Side-chain preferences of a nanobody directed at Dictyostelium dnaaf10

A tryptophan, one of two borne on the strands of the site, is the most distinctive residue of the surface considered here. It belongs to dynein axonemal assembly factor 10 (dnaaf10) of Dictyostelium discoideum, the target for a series of nanobody designs.

Target sequence: MSALGESNNKQNGKEILHNYVTKKLTSQPYSCQWIPTSCSVVTVGKKTSGGISKGDIKIHQLEFDDTSGDPKLNLVYENEFTNPFRCLSFFKQANQLQQQDNRKFITGDFNGQISEWDSDICDIPIWGVKGAHQGSISAIDAYADNLVVCGGKDGTIKVYDTRIKPNSANDNNGNNSSPISTFEQTNKSNCWSICTNDNNIIAGFENGDLNIYNLKTNSIQSTTKLNGGICSIDSNDRSNILNQFLITTNKSFISIASFNNNNNNNIEFKDYDINKEPNQTIWSGIYSPWNKKDNENIFTIAQGDGSVSMYRDDCKLIDKVLVSDLPILSLDYSKDRKGLLCCISLKKQLSILISPC

Starting nanobody: EVQLVESGGGLVQAGGSLRLFCAASSFTFSSFSMAWLRQAPGKRREWVALISEGGDTDYADSVKDRFTISRDNAKNTVSLQMNSLKPEDTAIYFCATRDIDVSPDSKYIFSYWGQGTQVTVSS

Here is the predicted structure of the unmutated complex.
Amino acid sequence: MSALGESNNKQNGKEILHNYVTKKLTSQPYSCQWIPTSCSVVTVGKKTSGGISKGDIKIHQLEFDDTSGDPKLNLVYENEFTNPFRCLSFFKQANQLQQQDNRKFITGDFNGQISEWDSDICDIPIWGVKGAHQGSISAIDAYADNLVVCGGKDGTIKVYDTRIKPNSANDNNGNNSSPISTFEQTNKSNCWSICTNDNNIIAGFENGDLNIYNLKTNSIQSTTKLNGGICSIDSNDRSNILNQFLITTNKSFISIASFNNNNNNNIEFKDYDINKEPNQTIWSGIYSPWNKKDNENIFTIAQGDGSVSMYRDDCKLIDKVLVSDLPILSLDYSKDRKGLLCCISLKKQLSILISPC
Amino acid sequence: EVQLVESGGGLVQAGGSLRLFCAASSFTFSSFSMAWLRQAPGKRREWVALISEGGDTDYADSVKDRFTISRDNAKNTVSLQMNSLKPEDTAIYFCATRDIDVSPDSKYIFSYWGQGTQVTVSS
Repeated sequence: MSALGESNNKQNGKEILHNYVTKKLTSQPYSCQWIPTSCSVVTVGKKTSGGISKGDIKIHQLEFDDTSGDPKLNLVYENEFTNPFRCLSFFKQANQLQQQDNRKFITGDFNGQISEWDSDICDIPIWGVKGAHQGSISAIDAYADNLVVCGGKDGTIKVYDTRIKPNSANDNNGNNSSPISTFEQTNKSNCWSICTNDNNIIAGFENGDLNIYNLKTNSIQSTTKLNGGICSIDSNDRSNILNQFLITTNKSFISIASFNNNNNNNIEFKDYDINKEPNQTIWSGIYSPWNKKDNENIFTIAQGDGSVSMYRDDCKLIDKVLVSDLPILSLDYSKDRKGLLCCISLKKQLSILISPC
Repeated sequence: EVQLVESGGGLVQAGGSLRLFCAASSFTFSSFSMAWLRQAPGKRREWVALISEGGDTDYADSVKDRFTISRDNAKNTVSLQMNSLKPEDTAIYFCATRDIDVSPDSKYIFSYWGQGTQVTVSS
């Protein structure tokens, strides 16, 4: 696909992975995702002033100068809230490229609260649970119209249905909505990553545990332990998240897991060293929703050295770009504009990248 | 606005000692973890030493037993005593602070940085 013909960073007519536009923010973002059916990005994070930390939500729209055609990120919404946000998730769909009307997202904060927001009107959350976790919520993932899975410092995994409203009467103590399922860990390791659909949850933990839960039987289906803390999990197929999934770690490697068709219930893991330096954190990794053919999948990872790298699913490097001299914490593919990614850095930056198709 | 200002850098002979200082302002110093990091020419920034709000310390293997980090909450300062200096310790040294734990790599993520101070160790 050559939809990125307006870029000035072509090499011999071929698009390269590069930083298209970067904007310095007034707060520290910790997560970013594109708003569905838009050219806008939500960032959530923390604003600290005088030793007091507050949460913020910002929405930026990718625009182009009418004269030069140069890209810019226009801040179209911002607001501050009591608790800093750690993570966010729009509701994922089985077909990620199909146009969708659901433009709601879920945040998890450092105080154990989850909240649902309408991206068109973010002033007040439309649903939420206080004290969903004891301590920080480190991971959240949402699916379809209503399914929310969160995990955090207390080592639990909780499943919510946003159709089940909190007690809105408030004359009954303002009770929170109860989870429809809870999964606990014996060792109470921090849950750092979650990937879910309506059948399974894949959860990754600080101690290297990787657990697969069955939502239909409300039970654990599989346990595995990797030699590194599990920073992020993404699947190549949201309708069947066990088909192939990407695991990033804090020990300089990734693992690509797939189901063995000839061996019932066996999941095979292939580990790939990404960095020669030990103990390097690979903060995030996600599959492209584009460019799929014949069991080939393309994924992109964000690293603590400030780089973003694009790979085939046999872990052959496609391209690499240095975006910042500080860690890249989160990245997301646009589902509306092929080749666009957003990412955020610890240097308070939001960047839009263009990738080869 | 958090501000961190380093001082105490300079030129020193191999085997010598230096003490770096970092003055902190605009936040509740005693509630934050503090760190020293360094960046040699042409290399990535690496962490050197960490001191928690409670006074627990940790060191990179390359400086263990030679460097000592300490803090003075009354003066809002953190210092790095560097002994038995080697030419490979030559770098710009940065003071940094950690606000809150940010998983998956919350132990060493820092939101605020000083401008740095140069340390040069000659043979």

Residues are numbered sequentially along each chain, not by an antibody scheme. Each design is made from, and compared with, the best one so far, called the template. All structures and effects described are computed predictions, and none has been checked by experiment.

1. The mutation D105->Q, in CDR3, is computed to be probably unfavorable. Neither this design nor the starting nanobody can be placed reliably on the target, so contacts offer no explanation. The starting sequence remains the template.

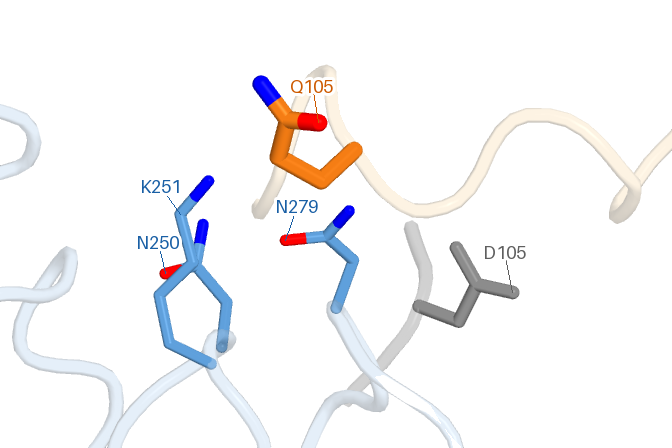
D105->Q, with the old binder laid onto the new pose, showing the old side chain in gray, the new one in orange and target N250, K251 and N279 in blue. Only one of the repeated predictions is pictured each time, with dashes for its possible hydrogen bonds; the text counts only contacts that most of the models share.

2. The design carrying S111->D, also in CDR3, is expected to be a far stronger binder. With serine the nanobody has no well-defined placement, whereas with aspartate it settles on the target and forms a salt bridge to target K46. Pairing a carboxylate with this lysine plausibly anchors the loop in a way a neutral hydroxyl cannot. D111 is carried forward.

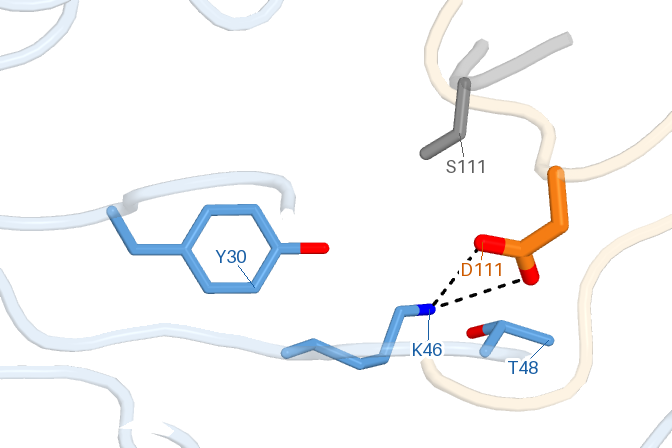
S111->D beside target Y30, K46 and T48.

3. Together, the CDR3 mutations I100->Y and K107->Q are predicted to be tolerated, with little net change. Tyrosine lies against target P84 and F110 as isoleucine does, and neither residue at 107 makes a lasting contact. Binder S103 trades its hydrogen bond to target S138 for bonds to N190 and W192, while binder D105 loses its packing on target W283 and binder Y112 its bond to target G51. The template is unchanged.

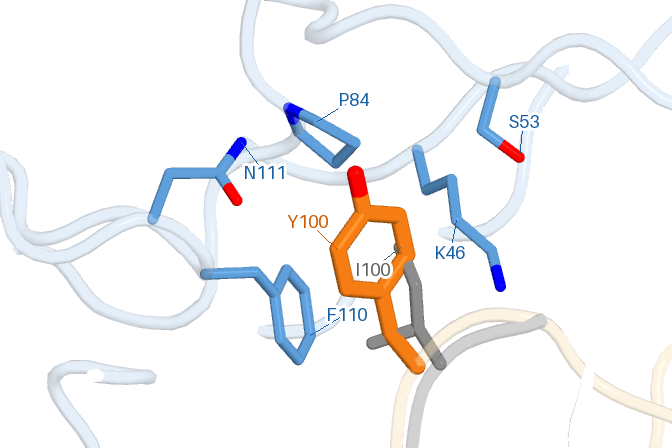
I100->Y among target K46, S53, P84, F110 and N111.

4. Combining F27->H in CDR1 with I100->V in CDR3 is expected to reduce affinity. Histidine gives up a glancing contact with target G50, while valine keeps target P84 and F110 and adds Y30 and K46. Binder E1 and T28 gain contacts along target S49 to G51, but binder V102, S103 and D105 lose interactions with target F110, S138 and W283, respectively. These CDR3 losses may outweigh the gains, although neither mutation can be blamed alone. Both are dropped.

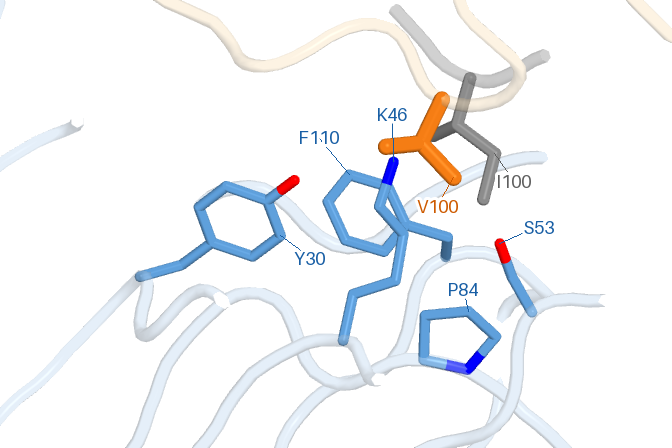
I100->V with target Y30, K46, S53, P84 and F110.

5. The pair F32->W in CDR1 and K107->R in CDR3 is predicted to be advantageous. Tryptophan covers target G51, as phenylalanine does. Arginine donates a hydrogen bond to the backbone of target N279, where lysine has no steady partner, and binder D111 and Y112 gain hydrogen bonds to target T48 and G50, respectively. The broader ring and the guanidinium group could each contribute, and both enter the template.

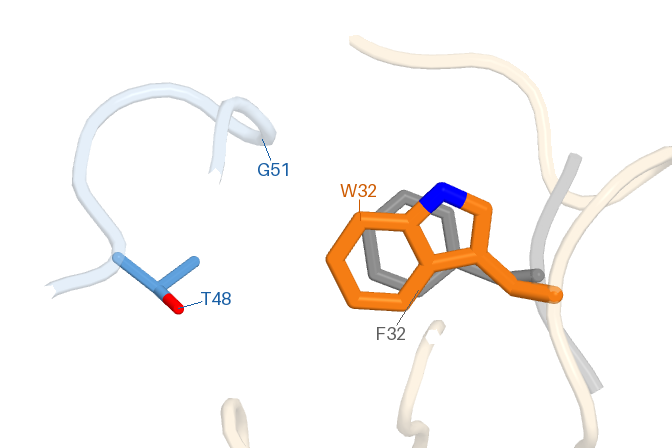
F32->W next to target T48 and G51.

6. I100->E is computed to be about neutral. Glutamate keeps the packing on target F110, leaves P84 and accepts a hydrogen bond from S136. Binder R44 gains contacts with target D305 and S324, while binder R107 loses its bond to target N279. The changes appear to balance, and the template keeps isoleucine.

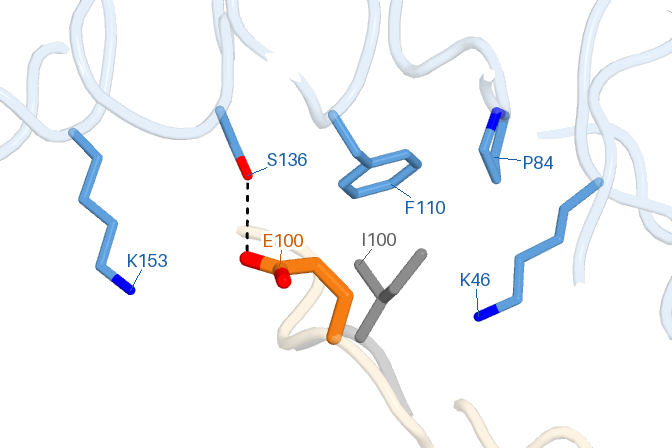
I100->E amid target K46, P84, F110, S136 and K153.

7. With I100->N, affinity is expected to stay much the same. Asparagine likewise retains target F110 and gives up P84, this time hydrogen bonding to target K46. Position 100 seems not to need a hydrophobic side chain, though the added hydrogen bond brings no clear benefit. The template stands.

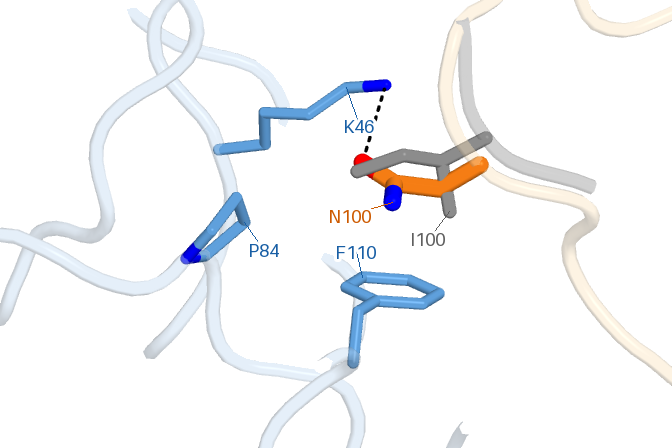
I100->N near target K46, P84 and F110.

8. The design combining D101->L and R107->K in CDR3 is expected to be a far weaker binder. In the template, D101 only grazes target F110 and R107 bonds to the backbone of target N279; the variant has no dependable placement at all. Because earlier designs dock with lysine at 107, suspicion falls on the leucine, but this pair does not isolate it. Neither mutation is kept.

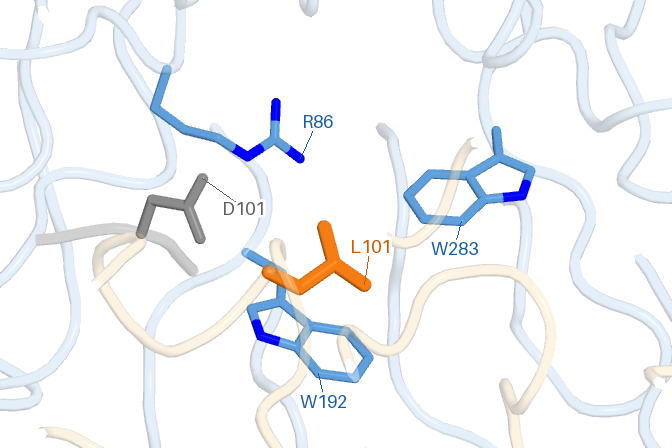
D101->L, with the old binder superimposed on the new pose, and target R86, W192 and W283.

9. P104->A, in CDR3, is predicted to be severely damaging. Proline nestles against target W192, C231 and W283, and with alanine the binding arrangement becomes uncertain. The proline ring probably both supplies a nonpolar surface for the two tryptophans and stiffens the loop, roles a methyl group fills poorly. Proline stays.

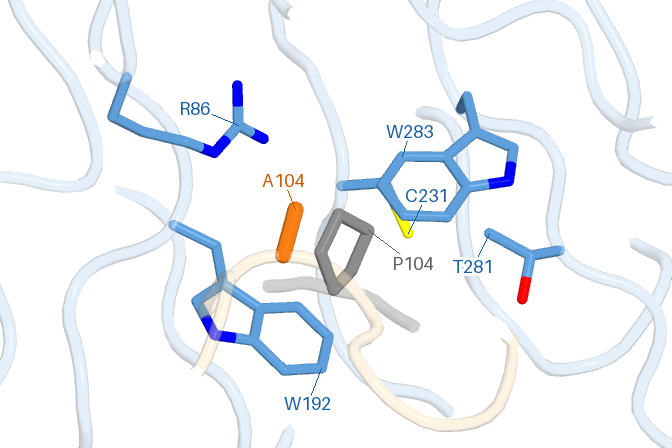
P104->A with target R86, W192, C231, T281 and W283.

10. At the next position, D105->H is computed to be highly unfavorable. Aspartate hydrogen bonds to target T281 and rests against T281 and W283, whereas histidine bonds to target E206 instead. Binder S103 switches partners and P104 gains target T281, but binder V102 loses target F110 and binder R107 loses target N279. The short carboxylate seems to suit this spot better than the ring, and it is retained.

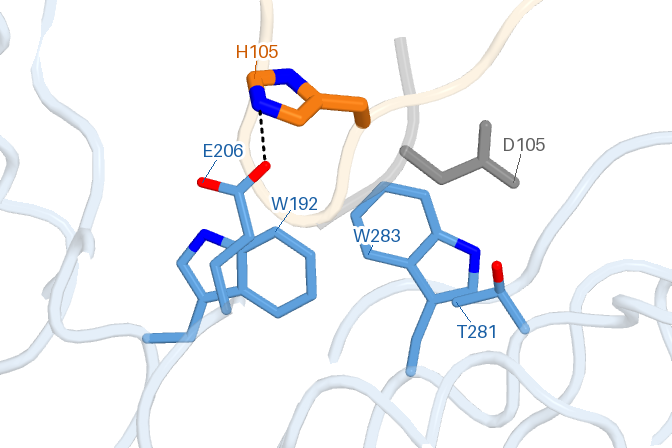
D105->H among target W192, E206, T281 and W283.

11. I100->Q is expected to enhance affinity slightly. Glutamine keeps the packing against target F110 and gives up P84 without a new partner, so the contacts do not explain the small gain. Q100 joins the template.

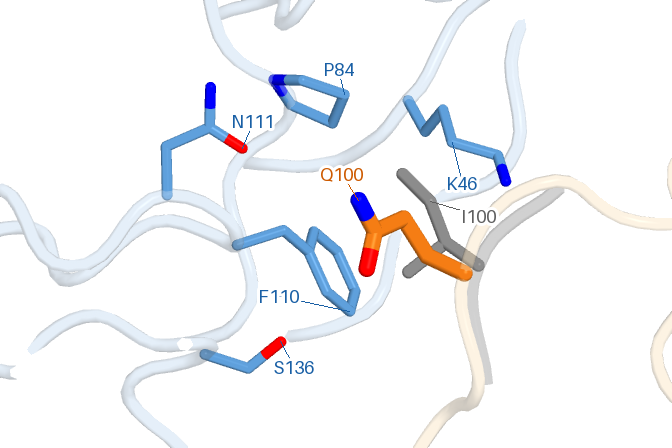
I100->Q beside target K46, P84, F110, N111 and S136.

12. The CDR3 mutation V102->Q is expected to reduce affinity sharply. Valine sits against target Y30, R86 and F110, and glutamine keeps only the two aromatic residues. Binder E1 and Y112 lose contacts with target G50 and G51, while binder R44 gains target D305 and D325. A compact nonpolar side chain likely fits this aromatic patch better than a long amide, and valine remains.

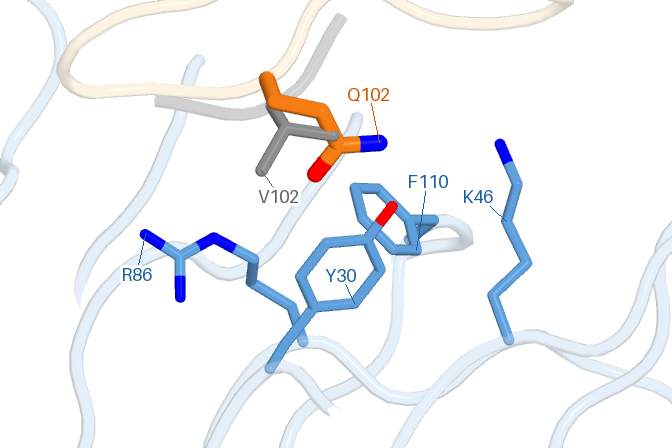
V102->Q with target Y30, K46, R86 and F110.

13. D105->L is predicted to be very damaging. Leucine cannot reproduce the side-chain hydrogen bond to target T281, and the nanobody no longer docks convincingly. Taken with the histidine and the less certain glutamine result, this suggests a preference for a small acidic residue. The template keeps aspartate.

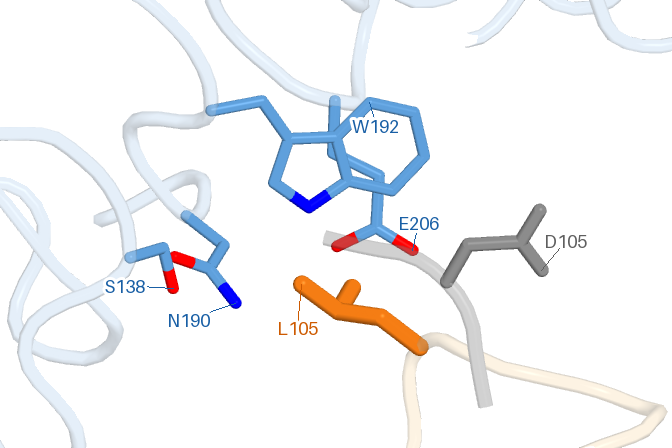
D105->L, with the old binder overlaid on the new pose, and target S138, N190, W192 and E206.

14. D101->M is computed to be unfavorable. Both side chains merely brush target F110; elsewhere, binder R44 gains a hydrogen bond to target D325 and binder E1 loses one to target G50. These contacts explain little. Aspartate may instead help shape CDR3, which would also fit the design containing L101. Methionine is not adopted.

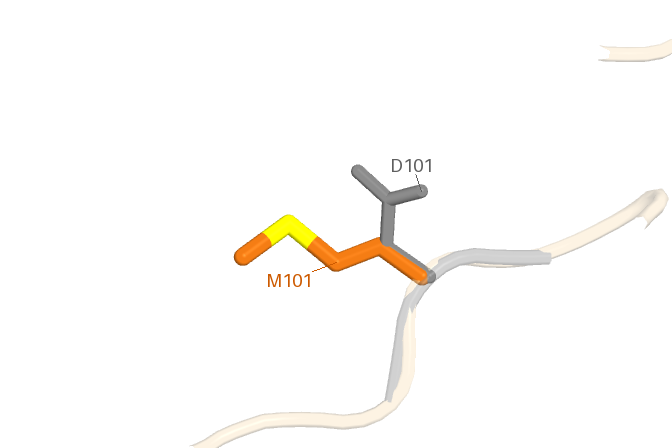
D101->M, with no target residue near enough to be drawn.

The best design overall is design 11, which carries F32->W, I100->Q, K107->R and S111->D. Its interface is modelled with confidence, and it is expected to be a far stronger binder than the starting nanobody.

Final sequence: EVQLVESGGGLVQAGGSLRLFCAASSFTFSSWSMAWLRQAPGKRREWVALISEGGDTDYADSVKDRFTISRDNAKNTVSLQMNSLKPEDTAIYFCATRDQDVSPDSRYIFDYWGQGTQVTVSS

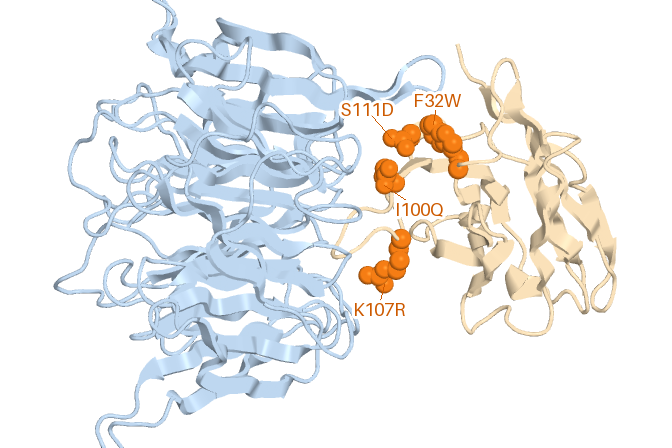
The whole final complex, with the target in pale blue, the binder in pale orange and side chains that differ from the start as orange spheres.

The predictions favor an interface carried mainly by CDR3. They call for an acidic residue at binder position 111, which joins binder D99 in pairing with target K46. They prefer compact nonpolar residues against the aromatic patches: valine at 102 for target Y30 and F110, and proline at 104 for target W192 and W283. Aspartate is favored at 105, where it bonds to target T281, and at 101, despite scant contact there.

Around this core, binder F27, W32 and Y112 lay aromatic rings against target G51, and W32 and R107 are favored as a pair. Position 100 accepts varied side chains that maintain packing on target F110, with glutamine slightly ahead. The changes to avoid, according to the predictions, are a long polar residue at 102, trimming the proline at 104 to alanine, and bulkier uncharged replacements for the aspartates at 101 and 105.